# Designing a nanobody against a carboxypeptidase regulatory-like domain

The target is a carboxypeptidase regulatory-like domain-containing protein from a Flavobacteriales bacterium.

Target sequence: MKISRLLIVIITLFSMSSCYEEPLTKGIVTVYDSEGNTVSGAIVKLYQEDIVGVTQTNVVSTLVSDFNGQTEHVLELEALMNVEAYTLSESTSADTLLYGTTVIRLMRGKTIYKNIEILPLN

Starting nanobody, numbered sequentially along its chain: QVQLVESGGALVQPGGSLRLSCAASGFTLSIFPVRWYRQAPGKEREWVAGMLDEGGRTSYEDSVKGRFTISRDDARNTVYLQMNSLKPEDTAVYYCNVLYGRQYWGQGTQVTVSS

Folding the sequences together gives this model.
């Protein structure tokens, strides 16, 4: 009697603990200038466009590059993402904005590394 | 297809106010860098104001700071330039610019500040 109750409780606990969530995706983006230096303080956006031809952009992750020029995007989706990067410019006398785009393929349970170069507009 | 259409340009007296609009279609404007430029007759196009992220981080050219305000209406997919205390030197064609994988430009709207 007591052993059967204990066995049932153990089986129930194992069943509840076997609930499983999908692994996260991780993308690490490193931002470079045209001289090959890493760029800190750049905004990095990962986003998708609608597939059905109505352009509606879903921003999935927006981060600012750290002192190593890197952002770490942790997401719940597996997709080919557009990447857009640009500097946080406070310039008041000229357009000093640096800008670049690329793509990154996020895969579940993996860390994907991508470099992006940003260049002056015009 | 991505389109930007500016509107709201008018003739106003010095000290007046005006709000320019840039209506976007073909993409969601609110999450991409938006900039306003202007070009006066015989001059090169110059940067005026920018909005760099959803958090409303904004920047302005020195001569317009405190007078001009960039803002956004997500429901209308539209960005605005509120222009206060207008001066004759603000006379120009005003252009909307968006960074959405590349640069997109509108056709411009004329602002004239004259007595």
């Amino acid at each position: 009697m007591k052993i059967s109750r204990l066995l049932i409780v153990i089986i129930t606990l194992f069943s509840m603990s076997s609930c499983y969530e999908e692994p996260l995706t991780k993308g690490i983006v490193t931002v470079y200038d045209s001289e090959g230096n890493t760029v800190s303080g750049a905004i990095v956006k990962l986003y998708q466009e609608d597939i059905v031809g109505v352009t509606q952009t879903n921003v999935v992750s927006t981060l600012v590059s750290d002192f190593n020029g890197q952002t770490e995007h942790v997401l719940e989706l597996e997709a080919l993402m557009n990447v857009e990067a640009y500097t946080l410019s406070e310039s008041t006398s000229a357009d000093t904005l640096l800008y670049g785009t690329t793509v990154i393929r996020l895969m579940r349970g993996k860390t994907i590394y991508k470099n992006i170069e940003i260049l002056p507009l015009n | 297809q991505v389109q930007l259409v500016e509107s709201g340009g008018a003739l106003v007296q010095p000290g007046g106010s005006l709000r320019l609009s840039c209506a976007a279609s073909g993409f969601t404007l609110s999450i991409f860098p938006v900039r306003w430029y202007r070009q006066a007759p015989g001059k090169e196009r110059e940067w005026v104001a920018g909005m760099l992220d959803e958090g409303g981080r904004t920047s302005y050219e020195d001569s317009v700071k405190g007078r001009f305000t960039i803002s956004r209406d997500d429901a209308r997919n539209t960005v605005y330039l509120q222009m206060n205390s207008l001066k004759p030197e603000d006379t120009a064609v005003y252009y909307c610019n968006v960074l959405y994988g590349r640069q997109y430009w509108g056709q411009g709207t004329q602002v004239t500040v004259s007595s």

All structures here, and every gain, loss or tie, come from computation rather than measurement.

## Trial 1

The starting design, serving as the reference, received two CDR1 replacements: F to N at position 32 and R to I at position 35. F32 had rested against the target's Y47, while R35 had formed a salt bridge with its D95 and touched L97.

The variant scored below the reference and had no reliable binding pose. Losing either the aromatic contact or the charge pair could have been responsible.

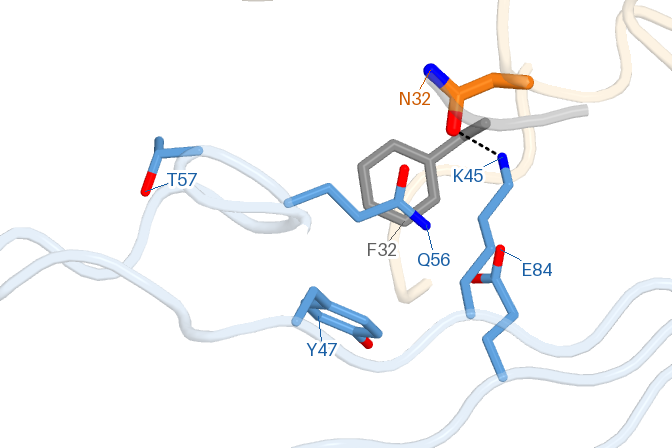
F to N at position 32 near the target's K45, Y47 and E84, with the old side chain gray, the new one orange and target residues blue. Dashes in these pictures mark polar contacts in a single prediction; only those that persist from model to model count as bonds in the text.

## Trial 2

The replacements were T to Y at position 28 (CDR1) and R to N at position 57 (CDR2). T28 had grazed the target's T55 and Q56, and R57 its L88.

The score was essentially unchanged, so the reference stayed. Y28 packed against T55 and Q56, while N57 remained marginal. The added packing brought no net benefit.

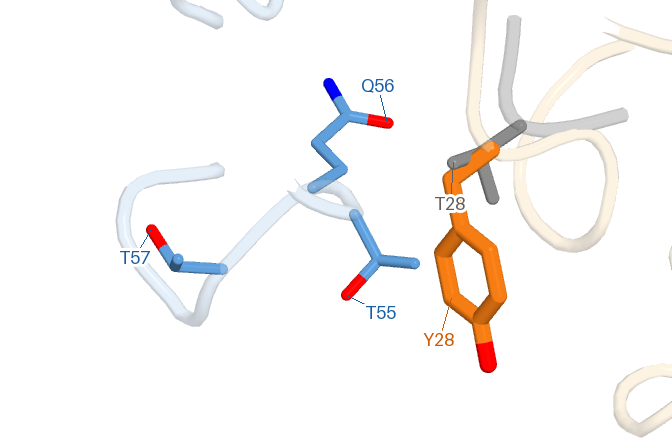
T to Y at position 28, beside the target's T55, Q56 and T57.

## Trial 3

The sole replacement was D to I at position 53, a CDR2 site in faint contact with the target's I43 and Y86.

It was predicted to weaken binding, and no dependable pose emerged. Such faint contacts do not explain the loss, though aspartate may help shape the loop.

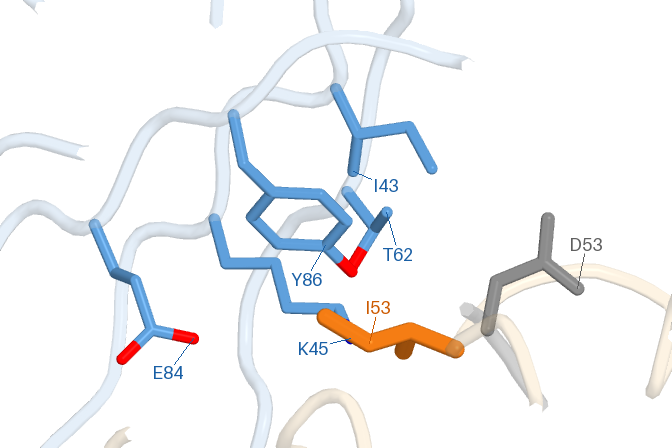
D to I at position 53, overlaid on the earlier pose near the target's I43, K45 and Y86.

## Trial 4

This trial combined P to H at position 33 and R to L at position 35 in CDR1 with Y to W at position 100 and Q to L at position 103 in CDR3. The old residues had contacted, respectively, the target's Y86, D95 and L97, Y47, and L121.

The result was a poorer predicted binder, with no trustworthy pose. With so many contacts disturbed, no single replacement could be blamed.

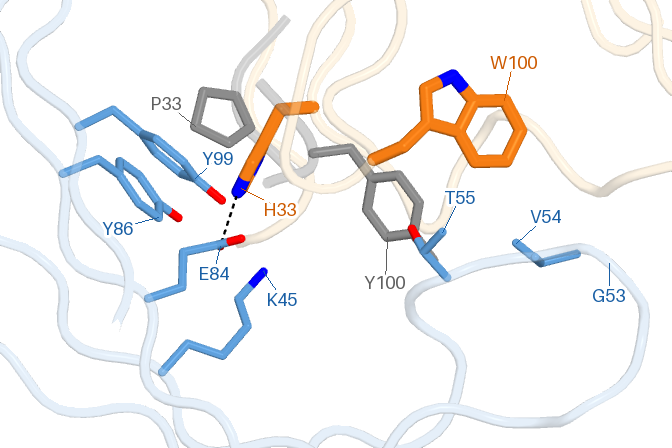
Y to W at position 100 and P to H at position 33, with the target's K45, V54, Y86 and Y99.

## Trial 5

The replacements were R to Y at position 35 and G to S at position 101 (CDR3). R35 had paired with the target's D95, and G101 had made backbone hydrogen bonds to its E84 and Y99.

This variant scored below the reference and could not be placed confidently. Tyrosine cannot form the salt bridge, and serine may have crowded a close backbone approach.

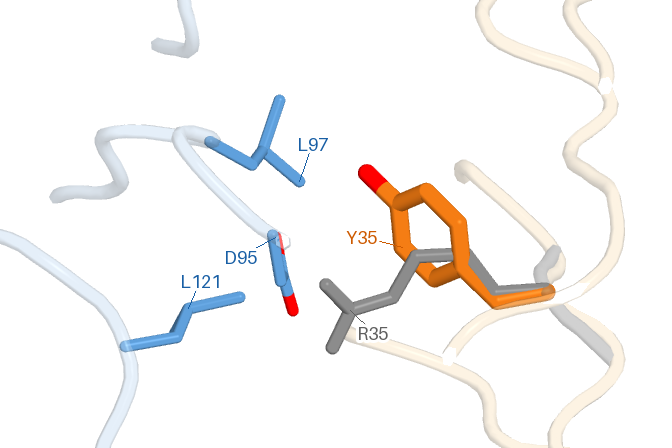
R to Y at position 35, overlaid on the earlier pose beside the target's D95, L97 and L121.

## Trial 6

CDR2 received L to W at position 52. The leucine had packed against the target's L88 and made a backbone hydrogen bond to Y86.

The replacement was predicted to strengthen binding, and the variant became the reference. W52 kept both contacts and also reached the target's L97, which the binder's R35 no longer packed against. The broad indole ring probably covered this hydrophobic patch more fully.

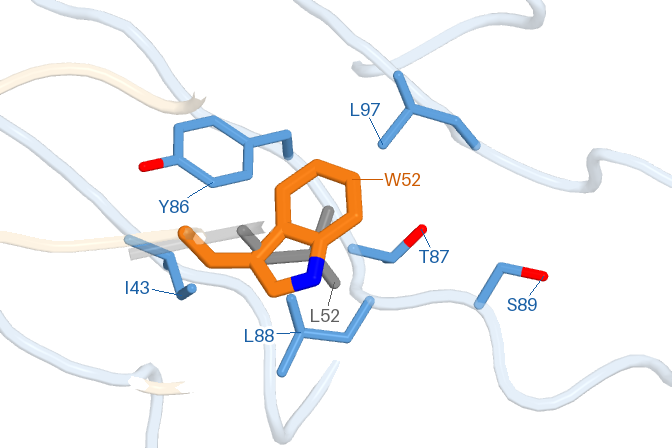
L to W at position 52, among the target's Y86, L88 and L97.

## Trial 7

This trial made I to V at position 31, F to H at position 32, P to I at position 33 and W to L at position 52. On the target, I31 had contacted K45 and V60; F32, K45, Y47 and E84; P33, Y86; and W52, Y86, L88 and L97.

The variant scored level with the reference and was not kept. In a shifted pose, V31, H32 and L52 made fewer contacts, but I33 reached the target's L97 and Y99, and the binder's D53 replaced E54 as partner to the target's K45. Gains and losses may have cancelled.

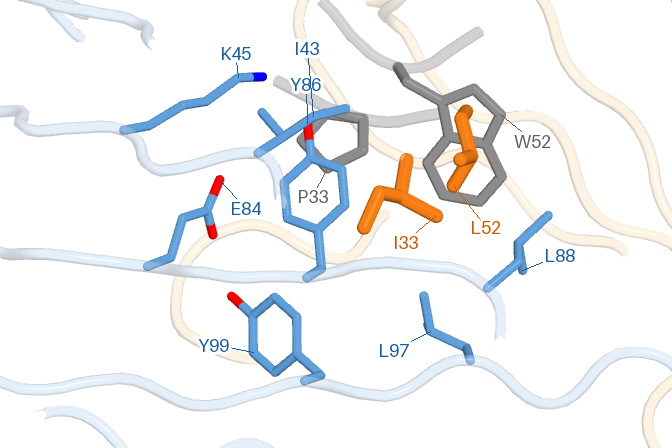
W to L at position 52 and P to I at position 33, near the target's Y86, L88, L97 and Y99.

## Trial 8

The replacements were G to M at position 26, I to V at position 31, P to A at position 33 and Y to R at position 100. G26 had brushed the target's D50, I31 had contacted K45 and V60, P33 had touched Y86, and Y100 had lain against Y47.

This better predicted binder became the reference, carrying all four forward. The CDR1 sites kept their contacts, R100 formed a salt bridge with the target's E49, and the binder's R102 gained a backbone hydrogen bond to the target's Y99. Positive charge plausibly suited this acidic target, although its contribution was not isolated.

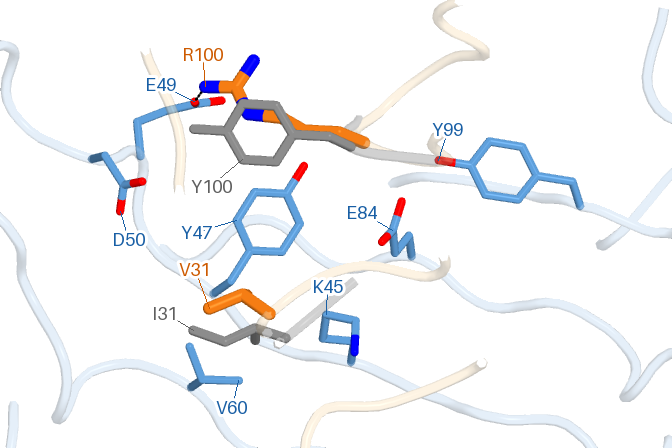
Y to R at position 100 and I to V at position 31, with the target's K45, Y47, E49 and V60.

## Trial 9

This trial combined V to T at position 31, R to L at position 35, G to I at position 101 and Q to S at position 103. V31 had contacted the target's K45 and V60, R35 had grazed L97 and L121, G101 had hydrogen-bonded to E84 and Y99, and Q103 had touched L121.

Together they were predicted to weaken binding. T31 traded the target's V60 for V59, and L35 and S103 had no stable partners. I101 touched the target's V54 but lost glycine's backbone bonds, a plausible part of the cost.

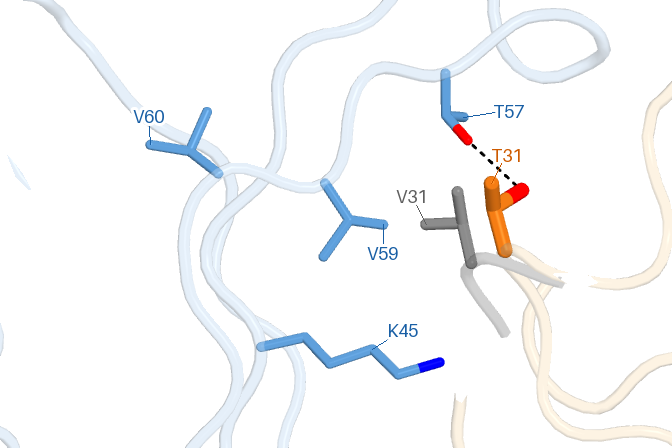
V to T at position 31, near the target's K45, V59 and V60.

## Trial 10

The replacements were V to L at position 31 and F to V at position 32. V31 had packed against the target's V60, with a backbone hydrogen bond to K45, while F32 had leaned on K45 and Y47.

The pair scored above the reference and was carried forward. L31 preserved both contacts, V32 only skimmed K45, and the binder's R100 gained a salt bridge to the target's E84 despite nearing the positive K45. The longer leucine may have fitted better against V60.

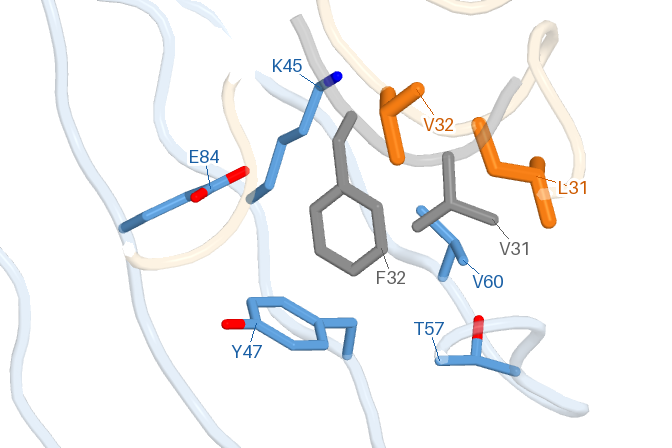
V to L at position 31 and F to V at position 32, beside the target's K45, Y47, V60 and E84.

## Trial 11

This trial made T to P at position 28, L to A at position 31, A to S at position 33 and L to V at position 99. The old residues had packed against the target's Q56, V60, Y86 and Y99, respectively.

The variant was a far poorer predicted binder, without a credible pose. Shortening both leucines probably removed hydrophobic packing, and proline may have distorted CDR1.

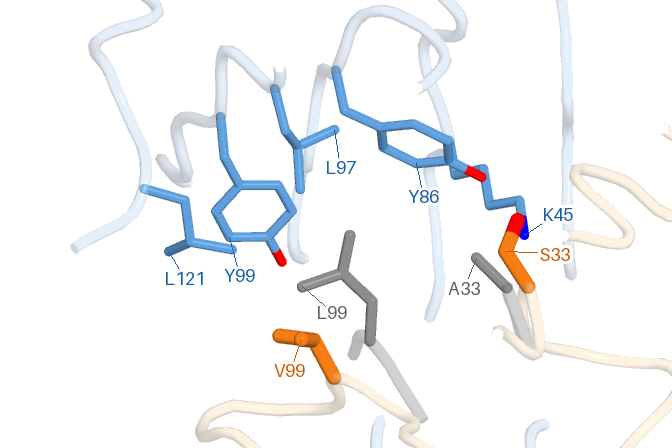
L to V at position 99 and A to S at position 33, overlaid on the earlier pose near the target's Y86, L97 and Y99.

## Trial 12

The only replacement was V to F at position 32, where valine had just reached the target's K45.

Predicted binding was about the same, and V32 stayed. F32 regained the target's K45 and Y47, and several polar contacts returned, but the binder's R100 lost its bridge to E84. The tie suggested that L31 accounted for most of the gain in trial 10.

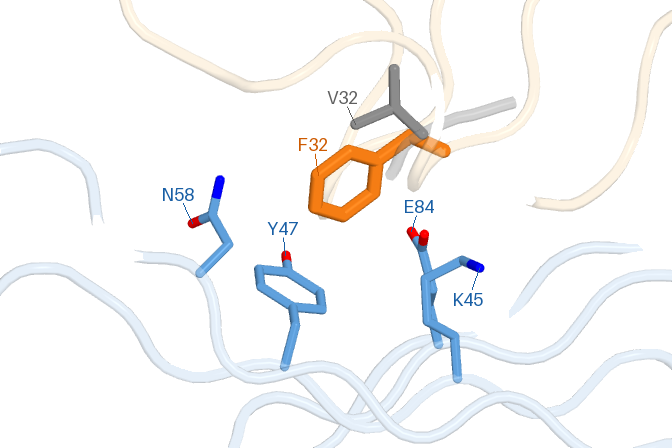
V to F at position 32, beside the target's K45, Y47 and E84.

## Trial 13

This trial made R to D at position 35. The arginine had only a glancing contact with the target's L97.

The variant scored far below the reference and lacked a reliable pose. That small contact could not explain the drop. Arginine's charge may still have mattered near the target's acidic D95, which would repel aspartate.

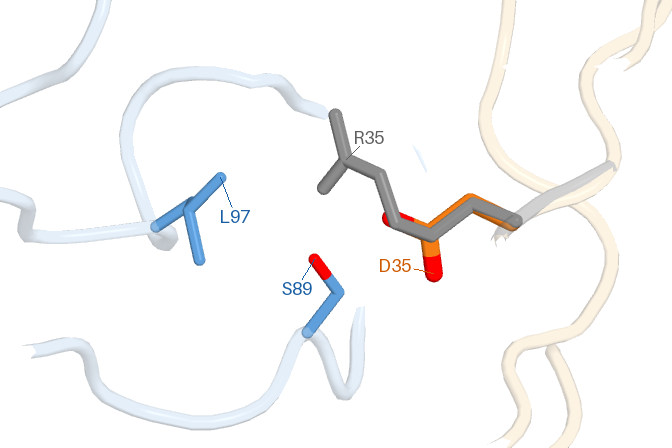
R to D at position 35, overlaid on the earlier pose near the target's S89 and L97.

## Trial 14

The replacements were R to T at position 35, R to S at position 57, S to N at position 59 and L to M at position 99. R35 had grazed the target's L97, R57 had packed against L88, S59 had hydrogen-bonded to the S89 backbone, and L99 had touched Y99.

The combination was predicted to weaken binding greatly. The pose shifted, T35 and S57 had no lasting contacts, and N59 lost the hydrogen bond. M99 spread across the target's Y86, L97, Y99 and L121, apparently without compensating for those losses.

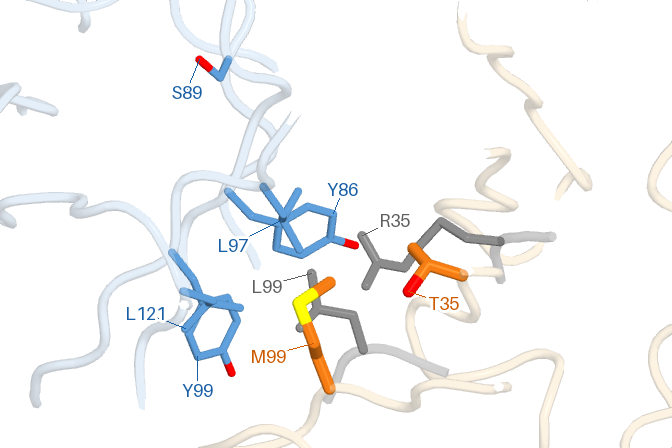
L to M at position 99 and R to T at position 35, with the target's Y86, L97, Y99 and L121.

## Trial 15

This trial combined R to Y at position 35, D to T at position 53, E to D at position 54 and S to W at position 59. R35 had brushed the target's L97, and D53 its I43, K45 and T62. E54 had hydrogen-bonded to T62, and S59 to the S89 backbone.

A much poorer predicted binder resulted, with no convincing pose. Besides the loss of R35, the shorter D54 and bulky W59 may have broken CDR2's hydrogen bonds.

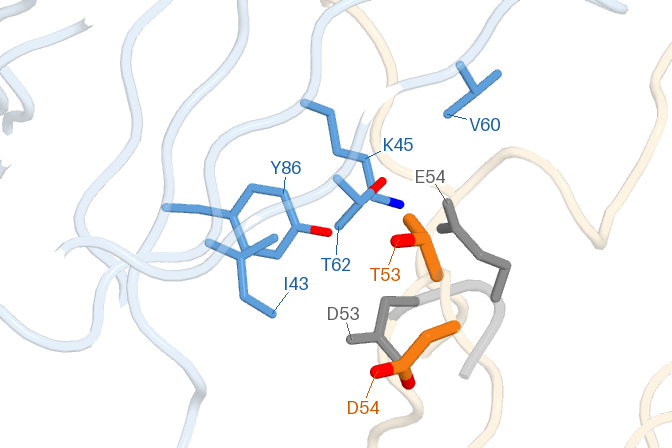
D to T at position 53 and E to D at position 54, overlaid on the earlier pose near the target's I43, K45 and T62.

## Trial 16

CDR2 received E to V at position 54. The glutamate had packed against the target's T62 and hydrogen-bonded to it.

The variant scored far below the reference. V54 packed against the target's I43, T62 and V64, but the hydrogen bond vanished, as did the binder's W52 backbone bond to Y86 and its L31 contact with V60. Glutamate's polar reach probably helped seat the loop.

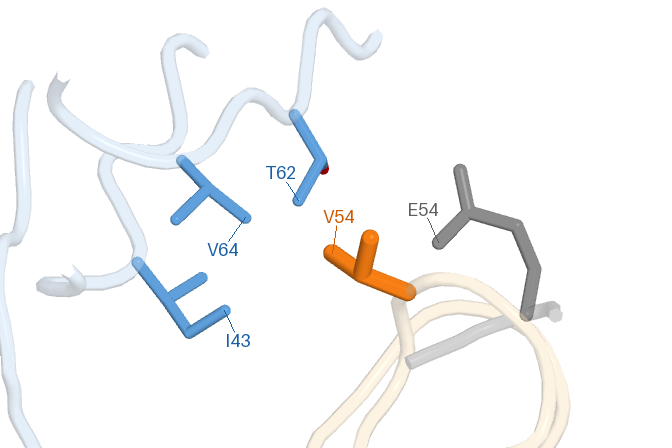
E to V at position 54, with the old binder overlaid on the new pose beside the target's I43, T62 and V64.

## The final design

The best design came from trial 10 and differed from the start by M26, L31, V32, A33, W52 and R100. It scored far above the starting nanobody, with a moderately confident predicted interface.

Final sequence: QVQLVESGGALVQPGGSLRLSCAASMFTLSLVAVRWYRQAPGKEREWVAGMWDEGGRTSYEDSVKGRFTISRDDARNTVYLQMNSLKPEDTAVYYCNVLRGRQYWGQGTQVTVSS

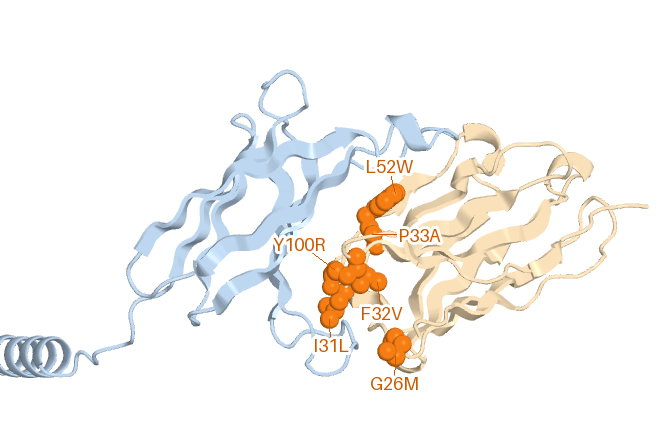
The final complex, with the target pale blue, the binder pale orange and side chains that differ from the start as orange spheres.

## What this target wants from a binder

The predictions favor hydrophobic packing held in place by polar contacts. Tryptophan at binder position 52 covers the target's Y86, L88 and L97, and leucine at position 31 meets V60. Binder position 54 favors glutamate, which hydrogen-bonds to the target's T62, and position 35 favors arginine despite its sparse final contacts. Position 32 accepts valine or phenylalanine.

Less certainly, because these sites changed only in combinations, the predictions favor R100 near the target's E49 and E84, G101 for backbone bonds to E84 and Y99, L99 against the target's Y99, and S59 beside S89.

They argue against negative charge at position 35 and against trading D53 or E54 for branched hydrophobic residues. Extra packing did not make up for lost polar anchors at position 54, and every variant lacking R35 was a poorer predicted binder than its reference.